Target, cellulose synthase operon protein D from Enterobacteriaceae: MNDAQLLQYFQNQQTQSGWFALLHTMVENMVANVGESQSHAFLTQMGDDLGKRFPLPLSNTVGELETAINNQLARFNWGYIDIDASETALLIRHRALPTPSDEARQTAWSHAMSAVLEGLYARWLQSQGGKPTVALWRESAPSATEVHFRYQNSR

Starting design, a 91-residue minibinder: SEIERLFAELQEELDIARDEDPPLYRFVSNMKDALRELYGMGQDDLDYVANFDDPMNEYYYDQGMIRLVIVESALRFYIELLREAKAARRQ

In silico complex, binder last:
Amino acid sequence: MNDAQLLQYFQNQQTQSGWFALLHTMVENMVANVGESQSHAFLTQMGDDLGKRFPLPLSNTVGELETAINNQLARFNWGYIDIDASETALLIRHRALPTPSDEARQTAWSHAMSAVLEGLYARWLQSQGGKPTVALWRESAPSATEVHFRYQNSR
Amino acid sequence: SEIERLFAELQEELDIARDEDPPLYRFVSNMKDALRELYGMGQDDLDYVANFDDPMNEYYYDQGMIRLVIVESALRFYIELLREAKAARRQ
């Protein structure tokens, strides 16, 4: 197998539905057996662990933060974001979130990945100097592939 | 490695659950088997990176490490789940 064939092999493995099917099944079985609350706490912790392993460089502006996050999400192949900043909050719109083709599984997956992303973004924003009192949460999900998070002081 | 230690620790708790809580044993045992498969995929990515000089190696390394983070986090979760259930049964 030449180098081009090996590259194509590994690219296919990274995007192959089998690996996503394994993750979907694991998440579904977890929720079914321990419930949504305990599953959410675990998935949020997993997101925090990922944020520690793949840290962001320090950013001085919202635009630099947006670019830094998008660079890391590209490494994960988890889509991309934009950040809409106001005086009191950041609205993080996550787009092109990988999702199962099976419509019956899409809602549960969206909630699971949102929990992971809550932990991931909370870790990253804390690493940028965010205070522990600033909360991050899933605000809405306009579609199976798009989820919105809000980062805002609890007031 | 830490992941191998955690698999061994999980197996100790599973051995107890097999007799004391068979439904929980079956659930966690199935999840352990899935985690071993995911661990193998992560190791294969890292082995590829170690053996080939590929322009995409940073990406493959990151994918492998993502899988290993997931495996480690899940192992810790299931160990605690079994321990909490064991403690609750013995109250």

The site is mostly helical. Target W19, L22, L23, M26, M30, V34, F42, M46, L50, F54 and F76 form a hydrophobic surface, accompanied by the polar target residues N29, N33, D49, R53, R75 and N77. Binder helix 2 runs along the target stretch from W19 to N33, while binder helix 3 covers target F42 to F54 and reaches target R75. All structures and binding changes described here are computational predictions, not experimental observations. Each mutant is made from, and compared with, the incumbent, meaning the best design so far. Residues belong to the binder unless marked as the target's.

S73M, in helix 3, is predicted to weaken binding. The serine rests against target F42 and M46 and hydrogen-bonds to target D49. Methionine gives up the hydroxyl, which may leave that carboxylate without a polar partner, although the mutant cannot be placed reliably on the target. The starting design remains the incumbent.

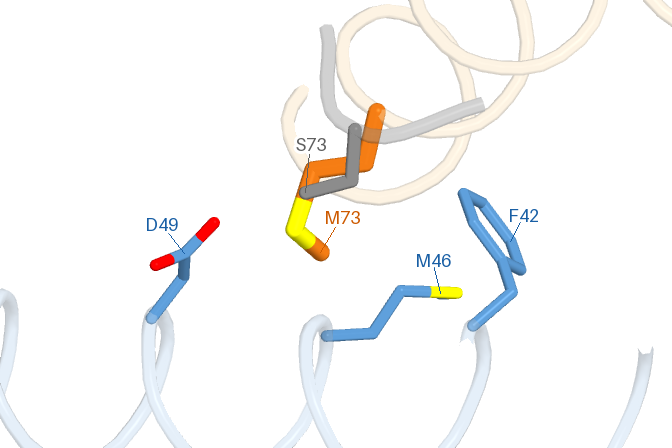
S73M beside target F42, M46 and D49, with the old side chain gray, the new one orange and target residues blue, as in all close-ups. The close-ups each come from a single predicted structure, whose polar contacts are dashed; the text follows the consensus of the predictions, so the two can differ.

Together, M56D in a loop and Y59D in helix 3 are expected to reduce affinity, and neither is kept. M56 has no consistent partner, and Y59 only grazes target Q14, R75 and N77. These marginal contacts do not explain the loss, and the mutant's binding mode is uncertain.

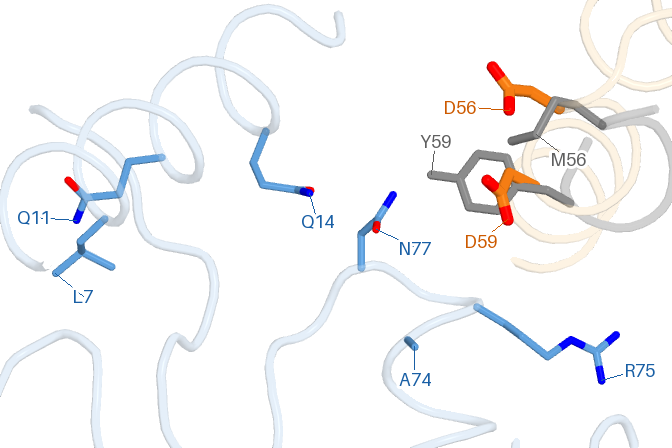
Y59D and M56D, with target Q14, R75 and N77.

The helix 3 pair Y59R and F77V is computed to be unfavorable and is dropped. F77 lies against target M30, V34 and F42, a nonpolar patch that valine is probably too short to span. No dependable model of the complex emerges, however, and the arginine may share responsibility.

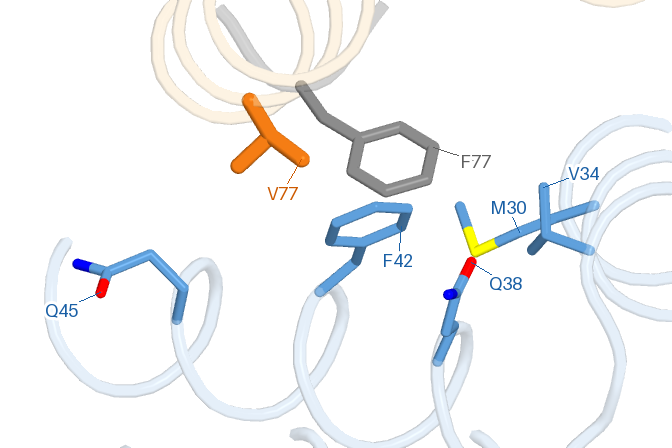
F77V among target M30, V34, Q38 and F42.

For I70L, in helix 3, the prediction is weaker binding, so isoleucine stays. It nestles among target W19, L23 and M46. Leucine has the same size and similar hydrophobicity but branches farther from the backbone, suggesting that shape matters here. The mutant's placement is too uncertain to confirm this.

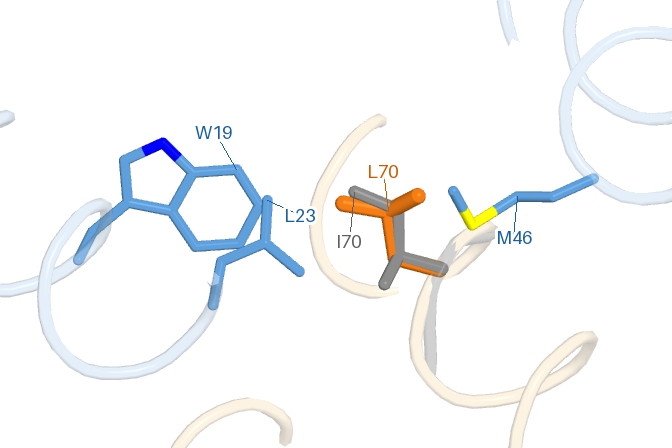
I70L with target W19, L23 and M46.

A74F, one turn along helix 3, is predicted to strengthen binding greatly. Alanine scarcely reaches target F42, whereas phenylalanine meets target L23, M26, M30, F42 and M46, apparently filling a vacant hydrophobic pocket. Elsewhere, Y59 gains a hydrogen bond to target N77 and the L38 backbone gains one to target W19, while some contacts lapse, including Y61 with target R53. This mutant becomes the incumbent.

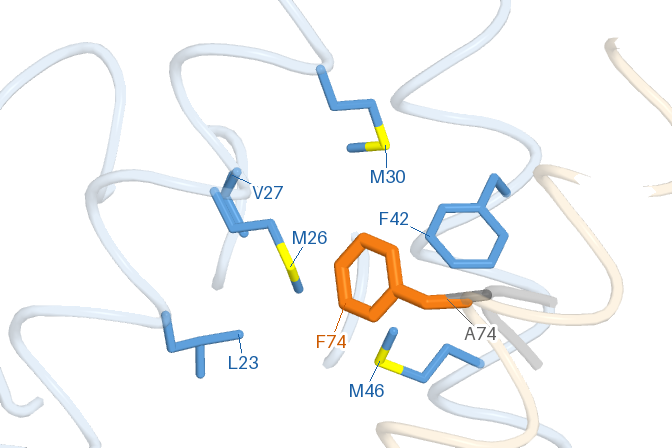
A74F among target L23, M26, M30, F42 and M46.

In helix 2, M31Q is expected to enhance affinity and is carried forward. Methionine leans on target M26 and N29. Glutamine still touches target M26 and also hydrogen-bonds to its backbone. The amide plausibly adds a directional anchor with little change in side-chain length.

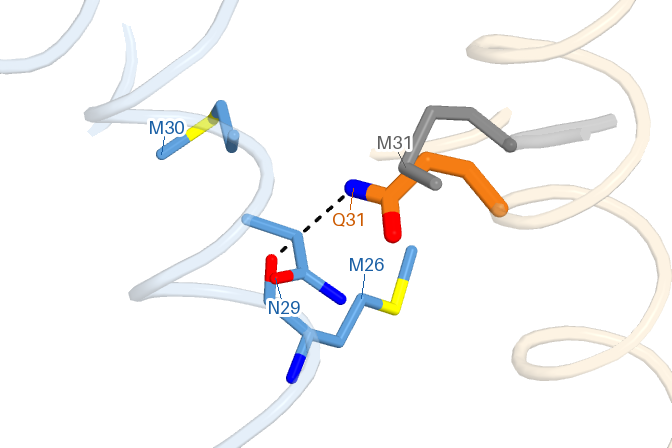
M31Q beside target M26, N29 and M30.

Combining E37D in helix 2 with R67F in helix 3 leaves predicted binding about the same, and the incumbent stands. The shorter aspartate nearly loses touch with target L22, while phenylalanine takes over arginine's contact with target W19. A new salt bridge from E58 to target R75 may offset the loss of L38's contacts with target W19 and of Q63's hydrogen bond to the target R75 backbone.

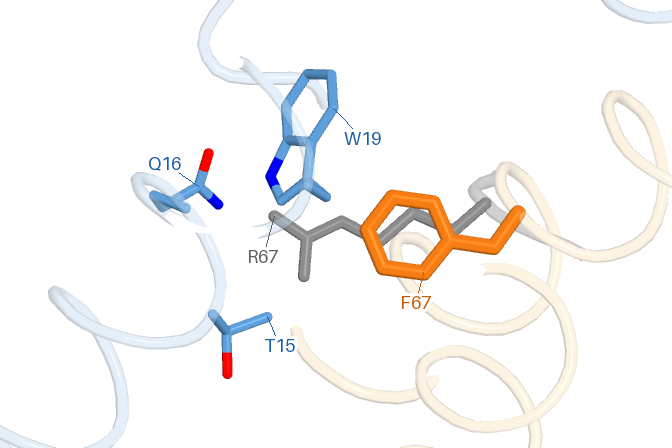
R67F with target T15, Q16 and W19.

M41Y in helix 2, paired with Y59A, is computed to be neutral and is not retained. Y41 preserves methionine's contact with target W19 and extends to target G18, while A59 gives up the packing and hydrogen bond with target N77. Either that interaction contributes little or the new tyrosine compensates for it.

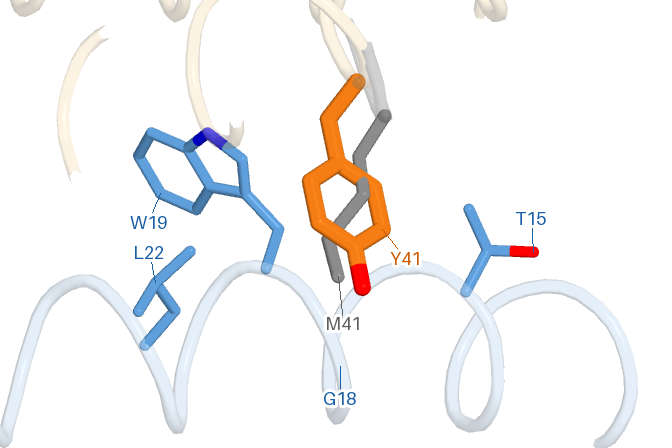
M41Y near target G18, W19 and L22.

The helix 3 mutant carrying Q63V and M65N is predicted to weaken binding and is set aside. Q63 hydrogen-bonds to the backbone of target R75 and F76, which a valine side chain cannot do, and V63 merely brushes target W19. N65 gains a hydrogen bond to target R53, where methionine had only skimmed target F54. Losing the backbone anchor is a plausible cause, but the changes are not separated.

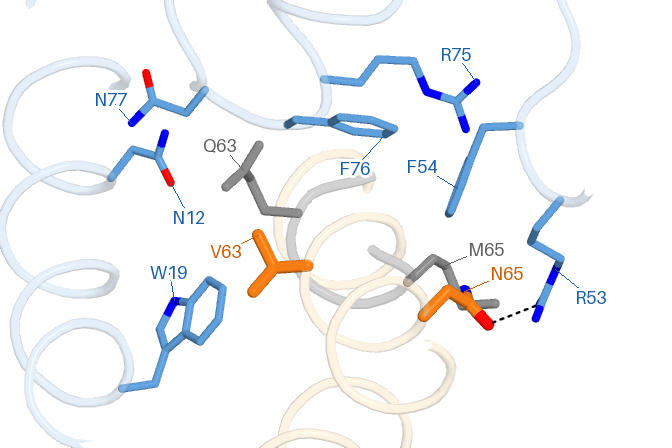
Q63V and M65N, with target W19, R53, F54, R75 and F76.

With L38M in helix 2 and S73R, affinity is expected to stay about level, so the incumbent is unchanged. M38 keeps leucine's packing with target W19, L22 and L23 and adds target M26, but lacks the backbone hydrogen bond. R73 lies along target F42, Q45 and M46 and forms a salt bridge with target D49. A long side chain can therefore fit at position 73, which suggests that S73M suffers more from lost polarity than from bulk.

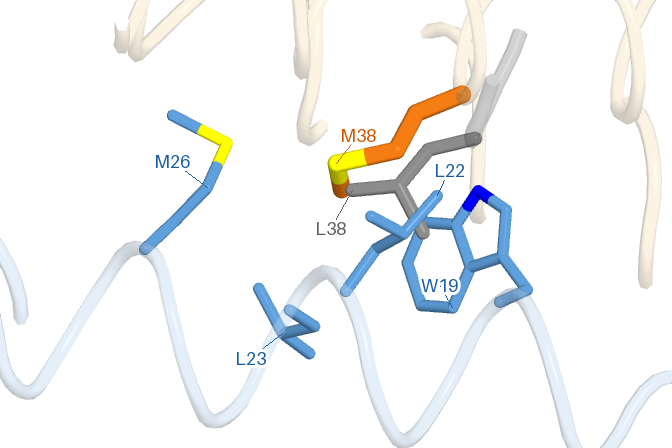
L38M among target W19, L22, L23 and M26.

L35Q in helix 2, together with R67E, is computed to be strongly unfavorable, and both are discarded. Q35 still meets target M26, and E67 stays against target W19 and even hydrogen-bonds to it, although L38 loses its contact with target L22. The contacts alone do not explain so large a drop. It may reflect the cost of partly burying an amide or a carboxylate against nonpolar side chains.

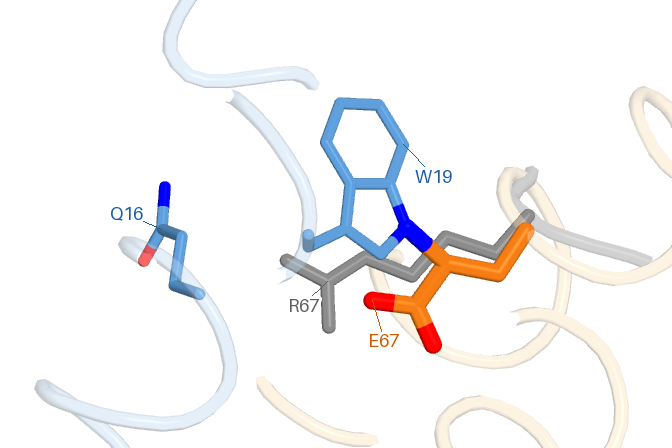
R67E beside target Q16 and W19.

F77L is expected to reduce affinity, so phenylalanine remains. The ring spans target M30, V34, Q38 and F42, whereas leucine reaches only target F42 and Q45. In agreement with the mutant containing F77V, hydrophobicity alone seems insufficient without the reach of the aromatic ring.

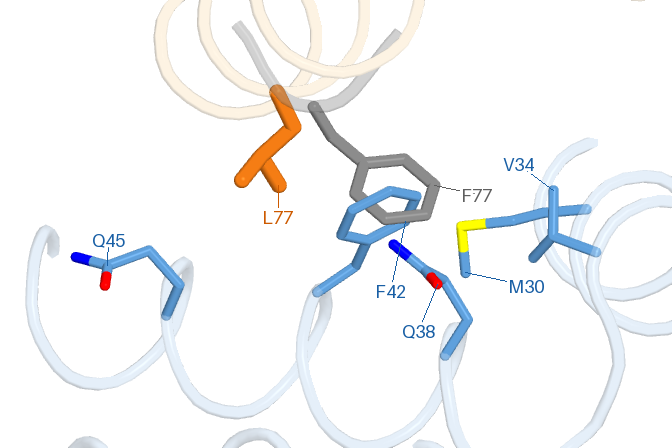
F77L with target M30, V34, Q38, F42 and Q45.

The change Q31F is predicted to weaken binding sharply and is not kept. Phenylalanine cannot reproduce glutamine's hydrogen bond to the target M26 backbone. Methionine also lacks that bond yet is accommodated, so the rigid ring may additionally fit poorly. There is no trustworthy bound structure against which to check this.

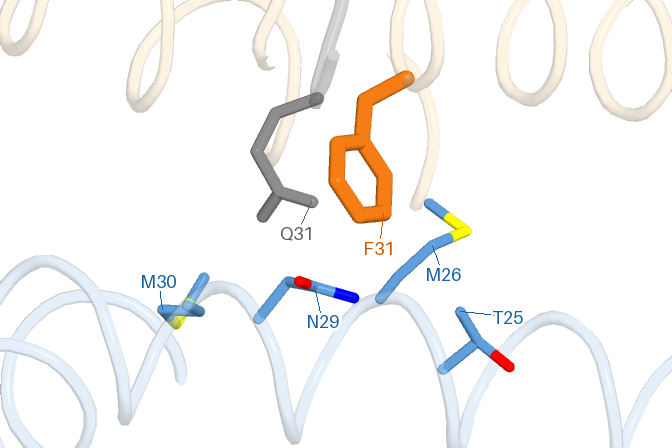
Q31F near target T25, M26, N29 and M30.

A34L, in helix 2, has essentially no computed effect on binding, and alanine is retained. Alanine touches target L22 and M26, and leucine only the latter, while F27 and Q31 pick up contacts with target N29. Unlike position 74, this position appears to tolerate extra volume without rewarding it.

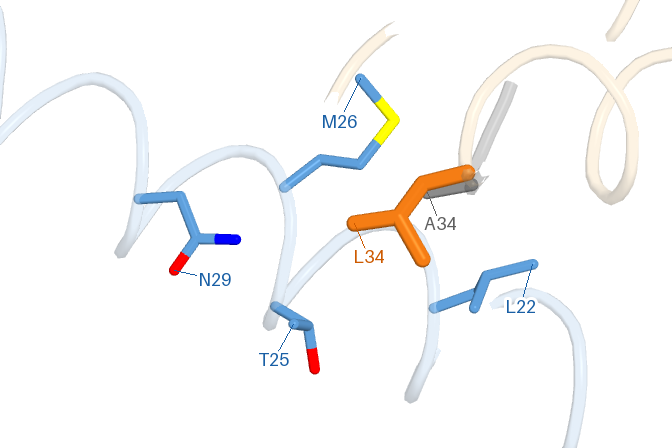
A34L with target L22, T25, M26 and N29.

The helix 2 changes F27V and L35V are expected to reduce affinity substantially, leaving the incumbent in place. F27 covers target M30, N33 and V34, of which valine keeps only N33. V35 still touches target M26, but Q31 loses its packing there and L38 parts from target W19. The missing aromatic cover is a likely contributor, though L35 is also replaced in the strongly unfavorable L35Q and R67E pair and may matter too.

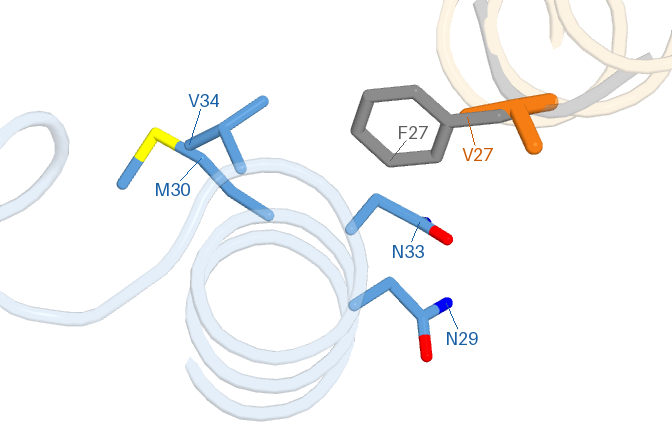
F27V beside target N29, M30, N33 and V34.

On its own, R67F is predicted to leave binding roughly unchanged and is not adopted. Either side chain lies against target W19. I70 gains contact with target L23, while L38 again loses target W19 and Q63 its bond to the target R75 backbone. The matching outcome with E37D present implies that the aspartate is also close to neutral.

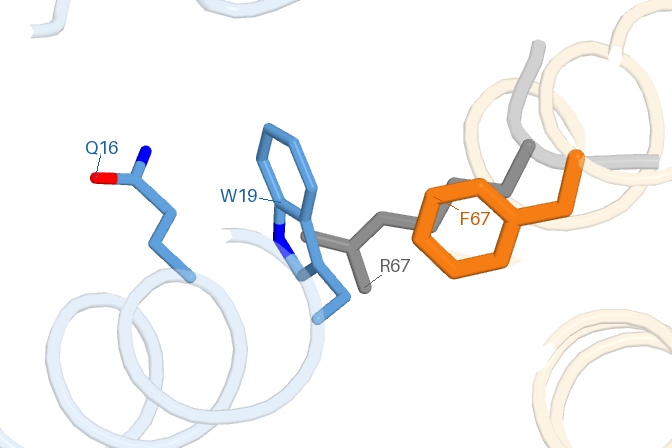
R67F beside target Q16 and W19.

E37N with R67K is computed to be favorable, and this mutant becomes the incumbent. Each position keeps its partner, N37 against target L22 and K67 against target W19. Contacts form between D62 and target F54, M65 and target R53, and I70 and target L23, while L38 loses target L22 and its backbone hydrogen bond. Removing a charge beside a leucine may help, as may lysine's slimmer shape, but neither change can be credited alone.

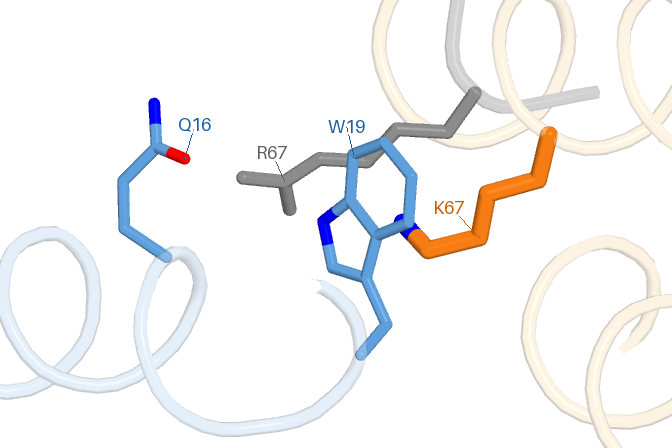
R67K beside target Q16 and W19.

The best design overall carries M31Q, E37N, R67K and A74F. Its interface is modelled with confidence, and it is predicted to bind far more strongly than the starting design.

Final design: SEIERLFAELQEELDIARDEDPPLYRFVSNQKDALRNLYGMGQDDLDYVANFDDPMNEYYYDQGMIKLVIVESFLRFYIELLREAKAARRQ

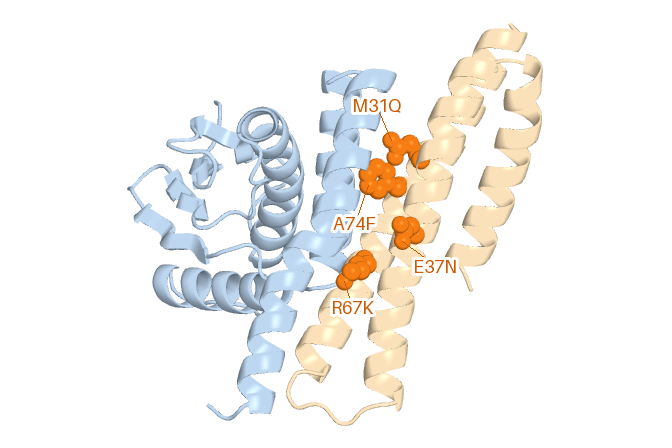
The final complex, with the target pale blue, the binder pale orange and the side chains that differ from the start as orange spheres.

The predictions favor a binder whose helix 3 closely fills the target's hydrophobic surface. This calls for phenylalanine at 74 among target L23, M26, F42 and M46, phenylalanine at 77 across target M30 and F42, and isoleucine at 70 against target W19, L23 and M46. On helix 2, F27 and L35 appear worth preserving, although the evidence comes from paired changes.

Around this core, the predictions favor polar side chains with specific partners: glutamine at 31 for the target M26 backbone, serine or possibly arginine at 73 for target D49, and probably glutamine at 63 for the target R75 backbone. Asparagine at 37 and lysine at 67 are favored as a pair, while positions 34, 38 and 41 seem to allow some hydrophobic substitution. The changes to avoid are smaller side chains at 77, leucine at 70, methionine at 73 and phenylalanine at 31. Less certainly, the predictions also disfavor shrinking F27, replacing L35 with a shorter or polar residue, and placing an acid at 67 beside target W19.